Designing a minibinder against ribosomal RNA small subunit methyltransferase I

The binder covers a mostly helical surface of ribosomal RNA small subunit methyltransferase I from Syntrophobacteraceae, where leucine, alanine and valine side chains lie among charged ones. The binder has 94 residues and meets this surface mainly with its strands. All structures and outcomes here are computed predictions, and none has been tested by experiment.

Target sequence: MVSYHDHNARQRGEQLLEKLASGRSIALVTDAGTPGISDPGKLLIEAALQKGIEPVAIPGPTALIAALVVSGLPPQPFVFLGFPPARGAERRRFFEKYARMTLTLVLYESPKRLEKTLLDILGTWGERRIAVARELTKMHEEIFRGSIAEAVSHFTGEVRGELTLVVEGAGPAMGVDFKSGPDTETPGPGPEGFGQDTSDWRDELKSMLTGGLSSKEAASAIARRFDLPRRVVYQAALAMKKE

Starting binder: MSEEEFTEEEIEEVIREALRRREEARRRGLEEAVVHYRLRSGDVEAAILVRGRKVTALARRLSTDAEIIVKLFPDGRVKIRNYDDDSERVRRLR

Each mutant is made from, and compared with, the best design so far, called the parent sequence. Changes are always in the binder.

1. Is the Leu49Val, Leu58Tyr, Ile69Tyr mutant expected to keep, gain or lose binding? Prediction: Likely to lose a great deal. In the parent sequence, these strand residues cover a largely nonpolar patch: Leu49 meets target Leu122, Ala149 and Val152, while Leu58 and Ile69 share target Leu119. The mutant cannot be placed reliably on the target. Shortening one side chain and enlarging the others may spoil the fit.

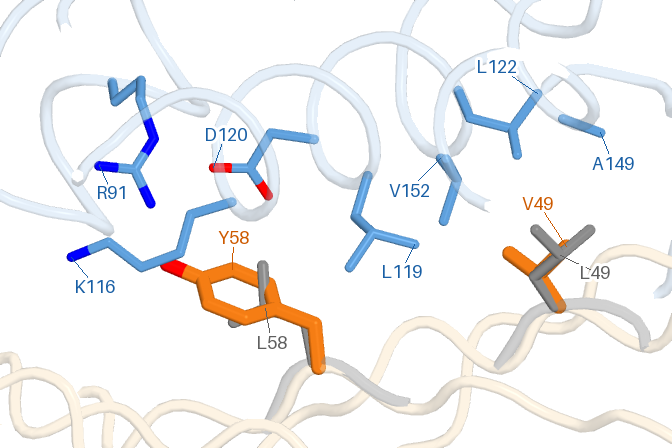
Leu58Tyr and Leu49Val are laid onto the parent pose near target Lys116, Leu119, Leu122 and Val152, with old side chains gray, new ones orange and target residues blue. These views use one predicted model apiece and draw its polar contacts as dashes; the text counts only contacts that most of the models share.

2. In which direction do Glu45Arg, Leu49Asn and Leu58Glu push predicted binding? Prediction: Sharply downward. Binder Glu45 forms a salt bridge with target Arg92, which an arginine would tend to repel, and the other changes put polar groups where leucines cover the nonpolar patch. No dependable pose emerges, and any of these could be responsible.

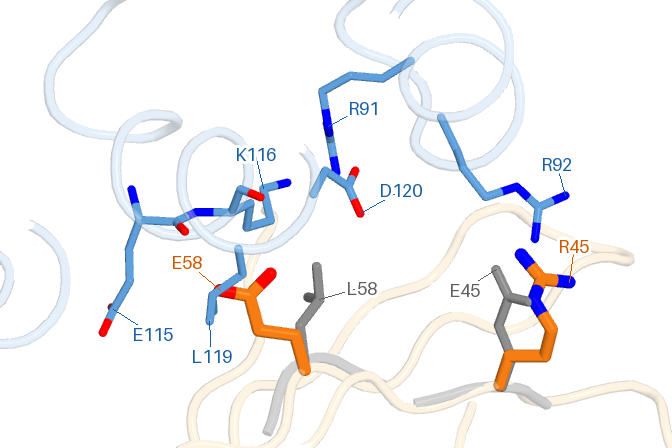
Leu58Glu and Glu45Arg are laid onto the parent pose near target Arg92, Lys116, Leu119 and Asp120.

3. Is the binder improved by Arg28Glu, Leu62Ala and Asp86Thr? Prediction: It appears not; binding worsens. In the parent sequence, helix residue Arg28 and loop residue Leu62 have no lasting target contact, and strand residue Asp86 only grazes target Lys112. The mutant's placement is uncertain, and these contacts do not explain why.

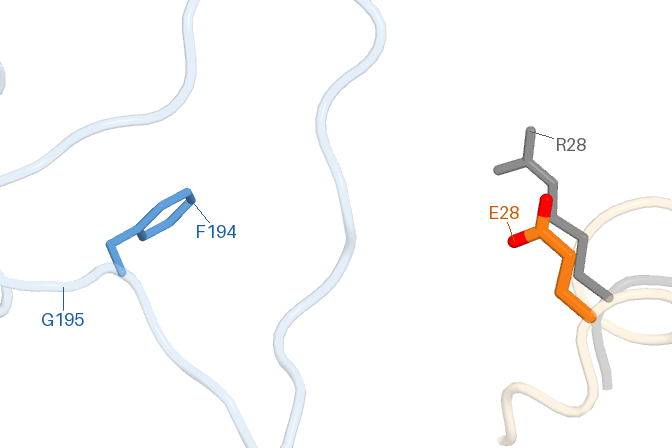
Arg28Glu is shown with target Phe194 and Gly195.

4. Hypothetically, would Glu32Arg, Arg51Lys and Tyr83Gln make binding worse or better? Prediction: Much worse. Binder Glu32 sits near the like charge of target Glu127, so reversing it looks helpful. However, binder Arg51 lies against target Ala149 and Glu150 and hydrogen-bonds to Ser153, and binder Tyr83 rests on target Lys116. Their replacements may give up that support, although no reliable pose is available to show it.

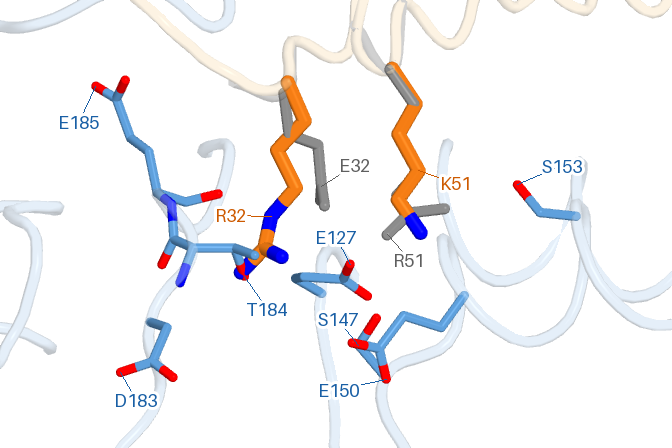
Glu32Arg and Arg51Lys are laid onto the parent pose near target Glu127, Glu150 and Ser153.

5. Should the Glu32Met mutant be expected to keep, gain or lose binding? Prediction: Likely to lose binding. Methionine removes this loop's negative charge beside target Glu127, yet the binder's placement becomes uncertain. Removing the apparent repulsion is not enough, and the contacts leave the loss unexplained.

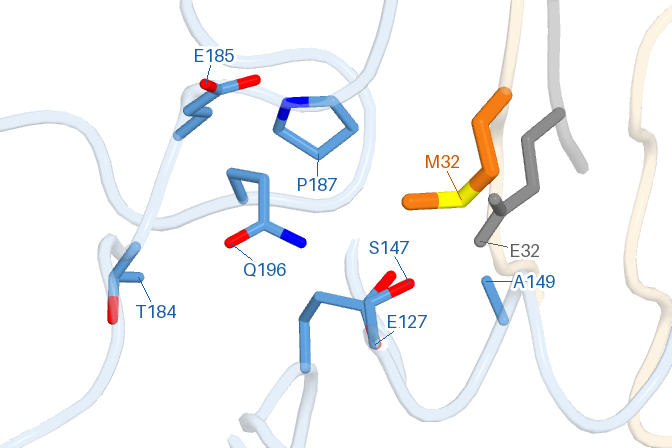
Glu32Met is shown with target Glu127, Ser147, Ala149 and Glu185.

6. Which way do Leu62Met, Lys71Phe and Asp86Asn move predicted binding? Prediction: Far downward. Of the binder residues replaced, only Lys71, on the fourth strand, has a firm partner, forming a salt bridge with target Glu115. Phenylalanine cannot supply that charge, a plausible cause, but the change is not isolated and the mutant has no trustworthy pose.

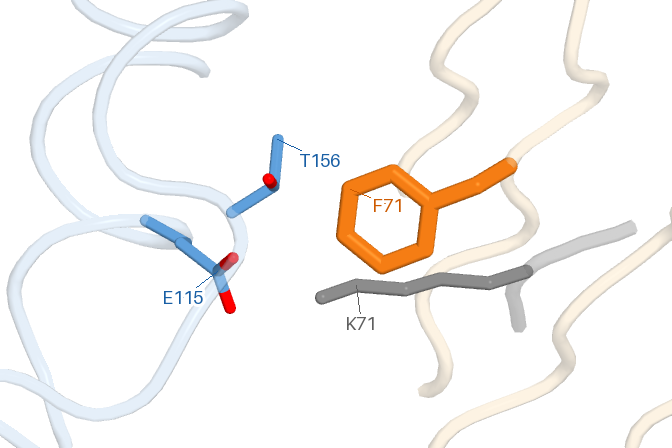
Lys71Phe is shown with target Glu115 and Thr156.

7. Does Arg51Tyr improve the binder? Prediction: It appears so. On the second strand, tyrosine keeps arginine's contact with target Ala149 and Glu150, lies against Ser153, and hydrogen-bonds to Glu150 instead of Ser153. Its broad ring and polar tip probably suit this partly polar helix. As the pose shifts, target Leu119 trades binder Thr56 and Ile69 for Leu49, and binder Lys54 bonds to target Ser153. The change is carried forward.

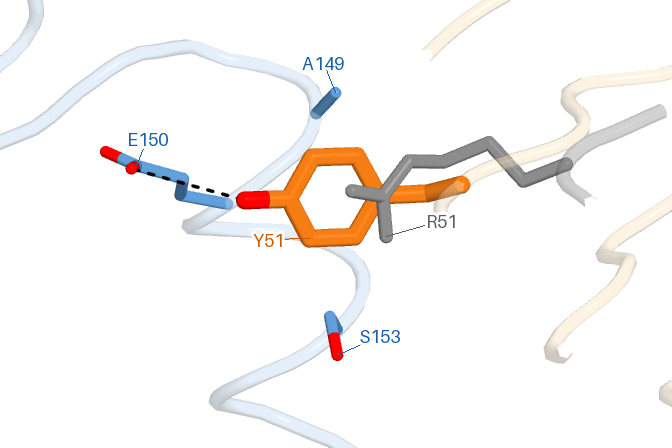
Arg51Tyr is shown with target Ala149, Glu150 and Ser153.

8. Would Glu32Gln, His36Asn and Ala47Thr make modelled binding worse or better? Prediction: Much better. Binder Gln32 replaces a like-charge pairing with a hydrogen bond to target Glu127. On the binder's first strand, His36 only brushes target Gly123, whereas Asn36 hydrogen-bonds to its backbone and to target Arg92. Binder Thr47 also bonds to that arginine, where alanine had no stable contact. These neutral polar groups seem well matched to the site, though their contributions cannot be separated here. All three enter the parent sequence.

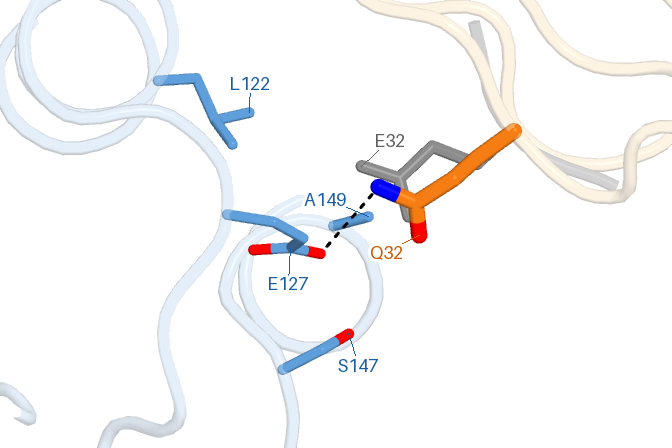
Glu32Gln is shown with target Leu122, Glu127, Ser147 and Ala149.

9. Is the Val34Ile mutant expected to keep, gain or lose binding? Prediction: Likely to keep it. Either side chain reaches from the first strand to target Leu122, so the extra carbon seems to add little. Binder Asp65 loses its salt bridge to target Arg87 without evident net cost. Valine stays.

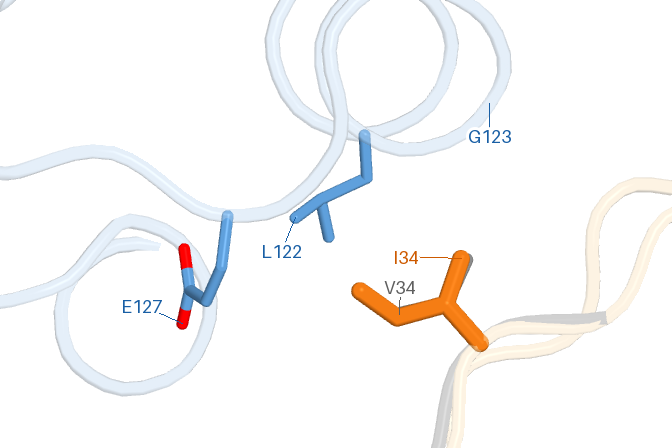
Val34Ile is shown with target Leu122, Gly123 and Glu127.

10. In which direction does Arg40Pro push predicted binding? Prediction: Nowhere; it stays about level. Neither residue holds a contact with the target, and the loop apparently tolerates proline's rigidity. The parent sequence is unchanged.

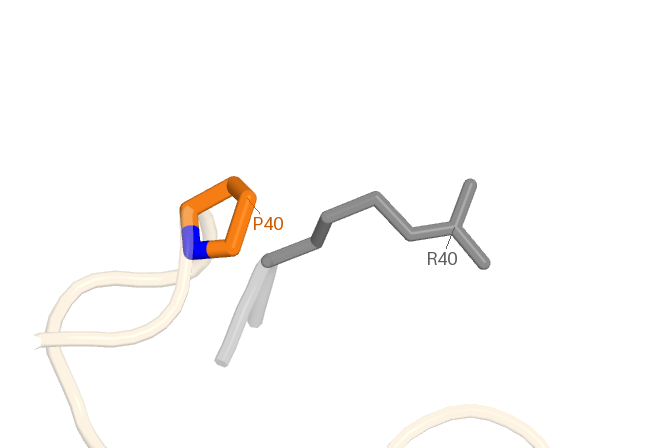
Arg40Pro is shown with no target residue near enough to draw.

11. Is the binder improved by Asn36Leu? Prediction: It appears not; binding worsens greatly. Leucine touches target Leu122 but cannot make asparagine's hydrogen bonds to target Arg92 and Gly123. The binder shifts, its Gln32 leaving target Glu127 and its Val34 leaving target Leu122. This single change suggests that Asn36 helps hold the sheet in position.

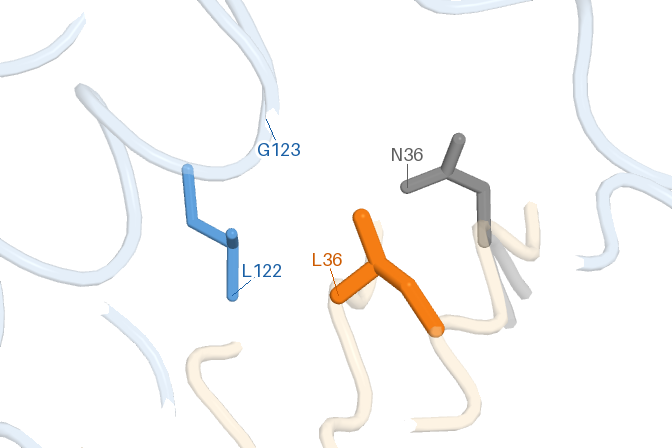
Asn36Leu is shown with target Leu122 and Gly123, the parent laid onto the new pose.

12. Hypothetically, would Leu39Asp, Arg53Gly and Leu62Arg make binding worse or better? Prediction: Better. None of these loop positions consistently touches the target before or after. The pose adjusts, however: binder Arg28 forms a salt bridge with target Glu185, binder Leu30 settles against that glutamate, and binder Gln32 reaches target Ala149. The benefit is presumably indirect and cannot be assigned to one change. All three are carried forward.

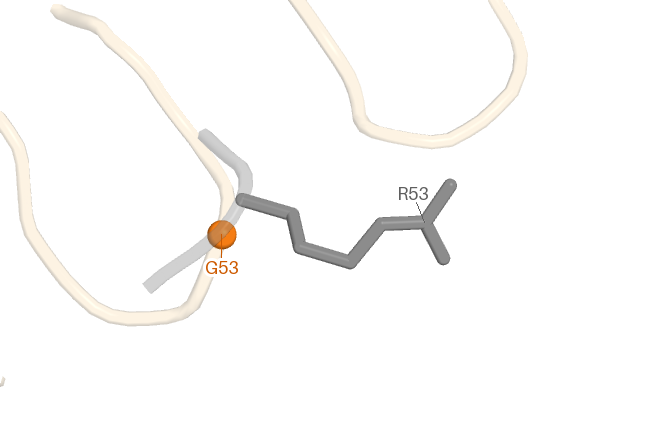
Arg53Gly is shown with the parent laid onto the new pose and no target residue close enough to draw.

13. Would the Val35Ala, Leu49Met, Leu58Ile mutant be expected to keep, gain or lose binding? Prediction: Likely to lose binding. Binder Met49 and Ile58 retain the leucines' partners, and position 35 has no regular target contact either way. Yet the binder shifts, losing its hold on target Glu185 and the contact between its Thr56 and target Val152. Side-chain shape may matter even when the partners stay the same.

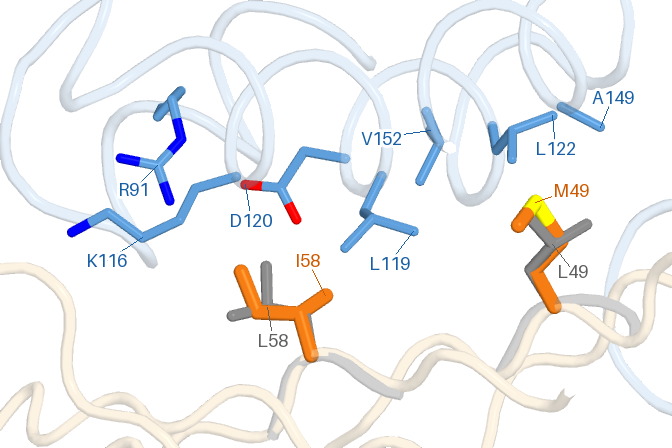
Leu49Met and Leu58Ile are shown with target Lys116, Leu119, Leu122 and Val152, the parent laid onto the new pose.

14. Which way do Thr56Phe, Asp65Phe and Tyr83Trp push predicted binding? Prediction: Downward. On the third strand, binder Phe56 adds target Ser153 and Thr156 to threonine's partners, and binder Trp83 adds target Lys112. But binder Phe65 merely rests on target Ala89, giving up aspartate's hydrogen bond to that backbone and its salt bridge to target Arg87. The added bulk may not repay the lost polar contacts.

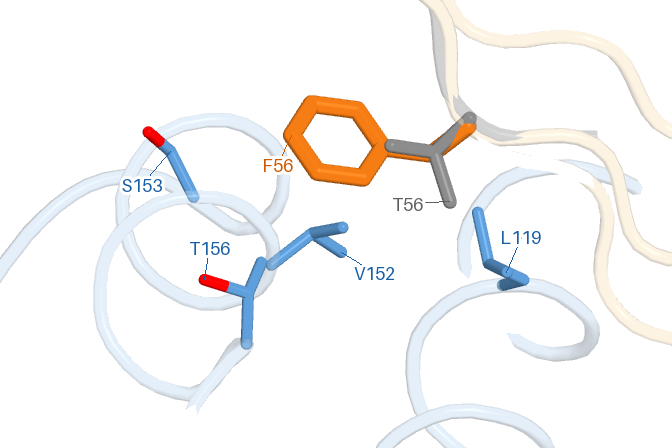
Thr56Phe is shown with target Leu119, Val152, Ser153 and Thr156, the parent laid onto the new pose.

15. Do Asp39Ile, Leu49Ile and Tyr83Trp improve the binder? Prediction: It appears not; binding falls steeply. Binder Ile39 newly touches target Gly193, and binder Trp83 stays on target Lys116. Binder Ile49 keeps target Leu122 but exchanges Ala149 and Val152 for Leu119, while the bonds to target Glu127 and Glu185 disappear. Isoleucine's branching near the backbone may reseat the sheet, though the other changes could contribute.

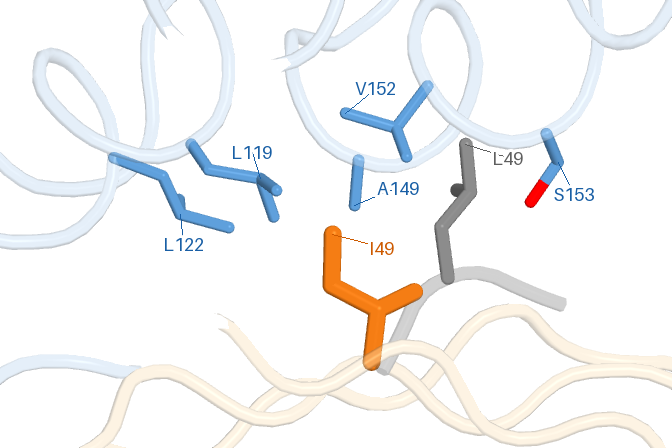
Leu49Ile is shown with target Leu119, Leu122, Ala149 and Val152.

16. Would Arg28Tyr, Ala33Pro and Leu49Phe make modelled binding worse or better? Prediction: Far worse. Binder Tyr28 loses arginine's salt bridge to target Glu185. Binder Pro33, like alanine, hardly meets the target, but it lacks a backbone NH and may disturb the first strand. Binder Phe49 adds target Leu119 to its partners, yet the pose moves and binder Gln32 parts from target Glu127. No one change can be blamed.

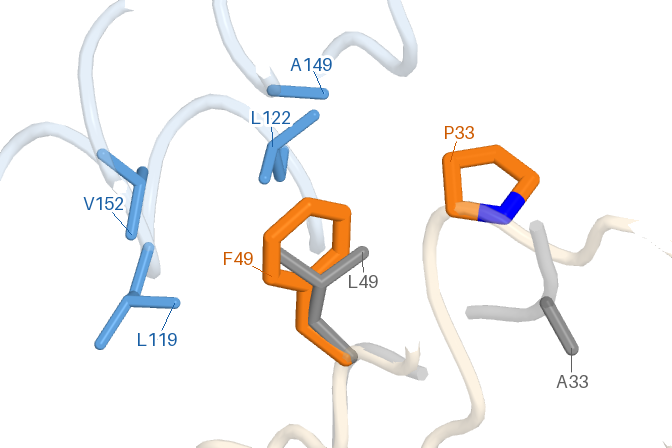
Leu49Phe and Ala33Pro are shown with target Leu119, Leu122, Ala149 and Val152, the parent laid onto the new pose.

The best design is mutant 12, predicted to bind far better than the start and modelled with a confident interface. It carries Glu32Gln, His36Asn, Leu39Asp, Ala47Thr, Arg51Tyr, Arg53Gly and Leu62Arg.

Final binder: MSEEEFTEEEIEEVIREALRRREEARRRGLEQAVVNYRDRSGDVEATILVYGGKVTALARRRSTDAEIIVKLFPDGRVKIRNYDDDSERVRRLR

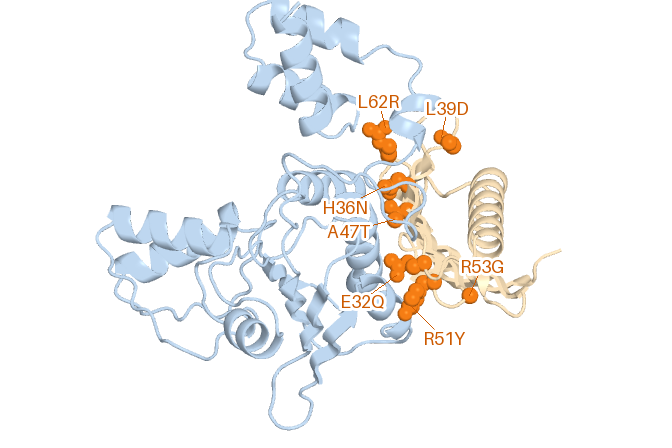
The final complex shows the target in pale blue, the binder in pale orange and side chains that differ from the start as orange spheres.

The predictions favor a sheet that covers target Leu119, Leu122, Ala149 and Val152 with modestly sized, mostly nonpolar side chains: binder Val34 (or isoleucine), Leu49, Thr56, Leu58 and Ile69, with Tyr51 alongside. They also favor neutral hydrogen-bonding groups: binder Gln32 for target Glu127, and binder Asn36 and Thr47 for target Arg92 and Gly123. Of these polar residues, Asn36 has the most direct support.

Around this center, the modelled charges are complementary. Binder Arg28, Arg60 and Lys71 meet target Glu185, Asp120 and Glu115, while binder Asp65, Glu67 and Asp86 meet the target's arginines and lysines.

The predictions argue against nonpolar replacements at binder positions 32 and 36. More tentatively, because those changes come in groups, they discourage replacing binder Leu49 or Leu58, trading salt bridges for aromatic bulk, and putting proline in a strand.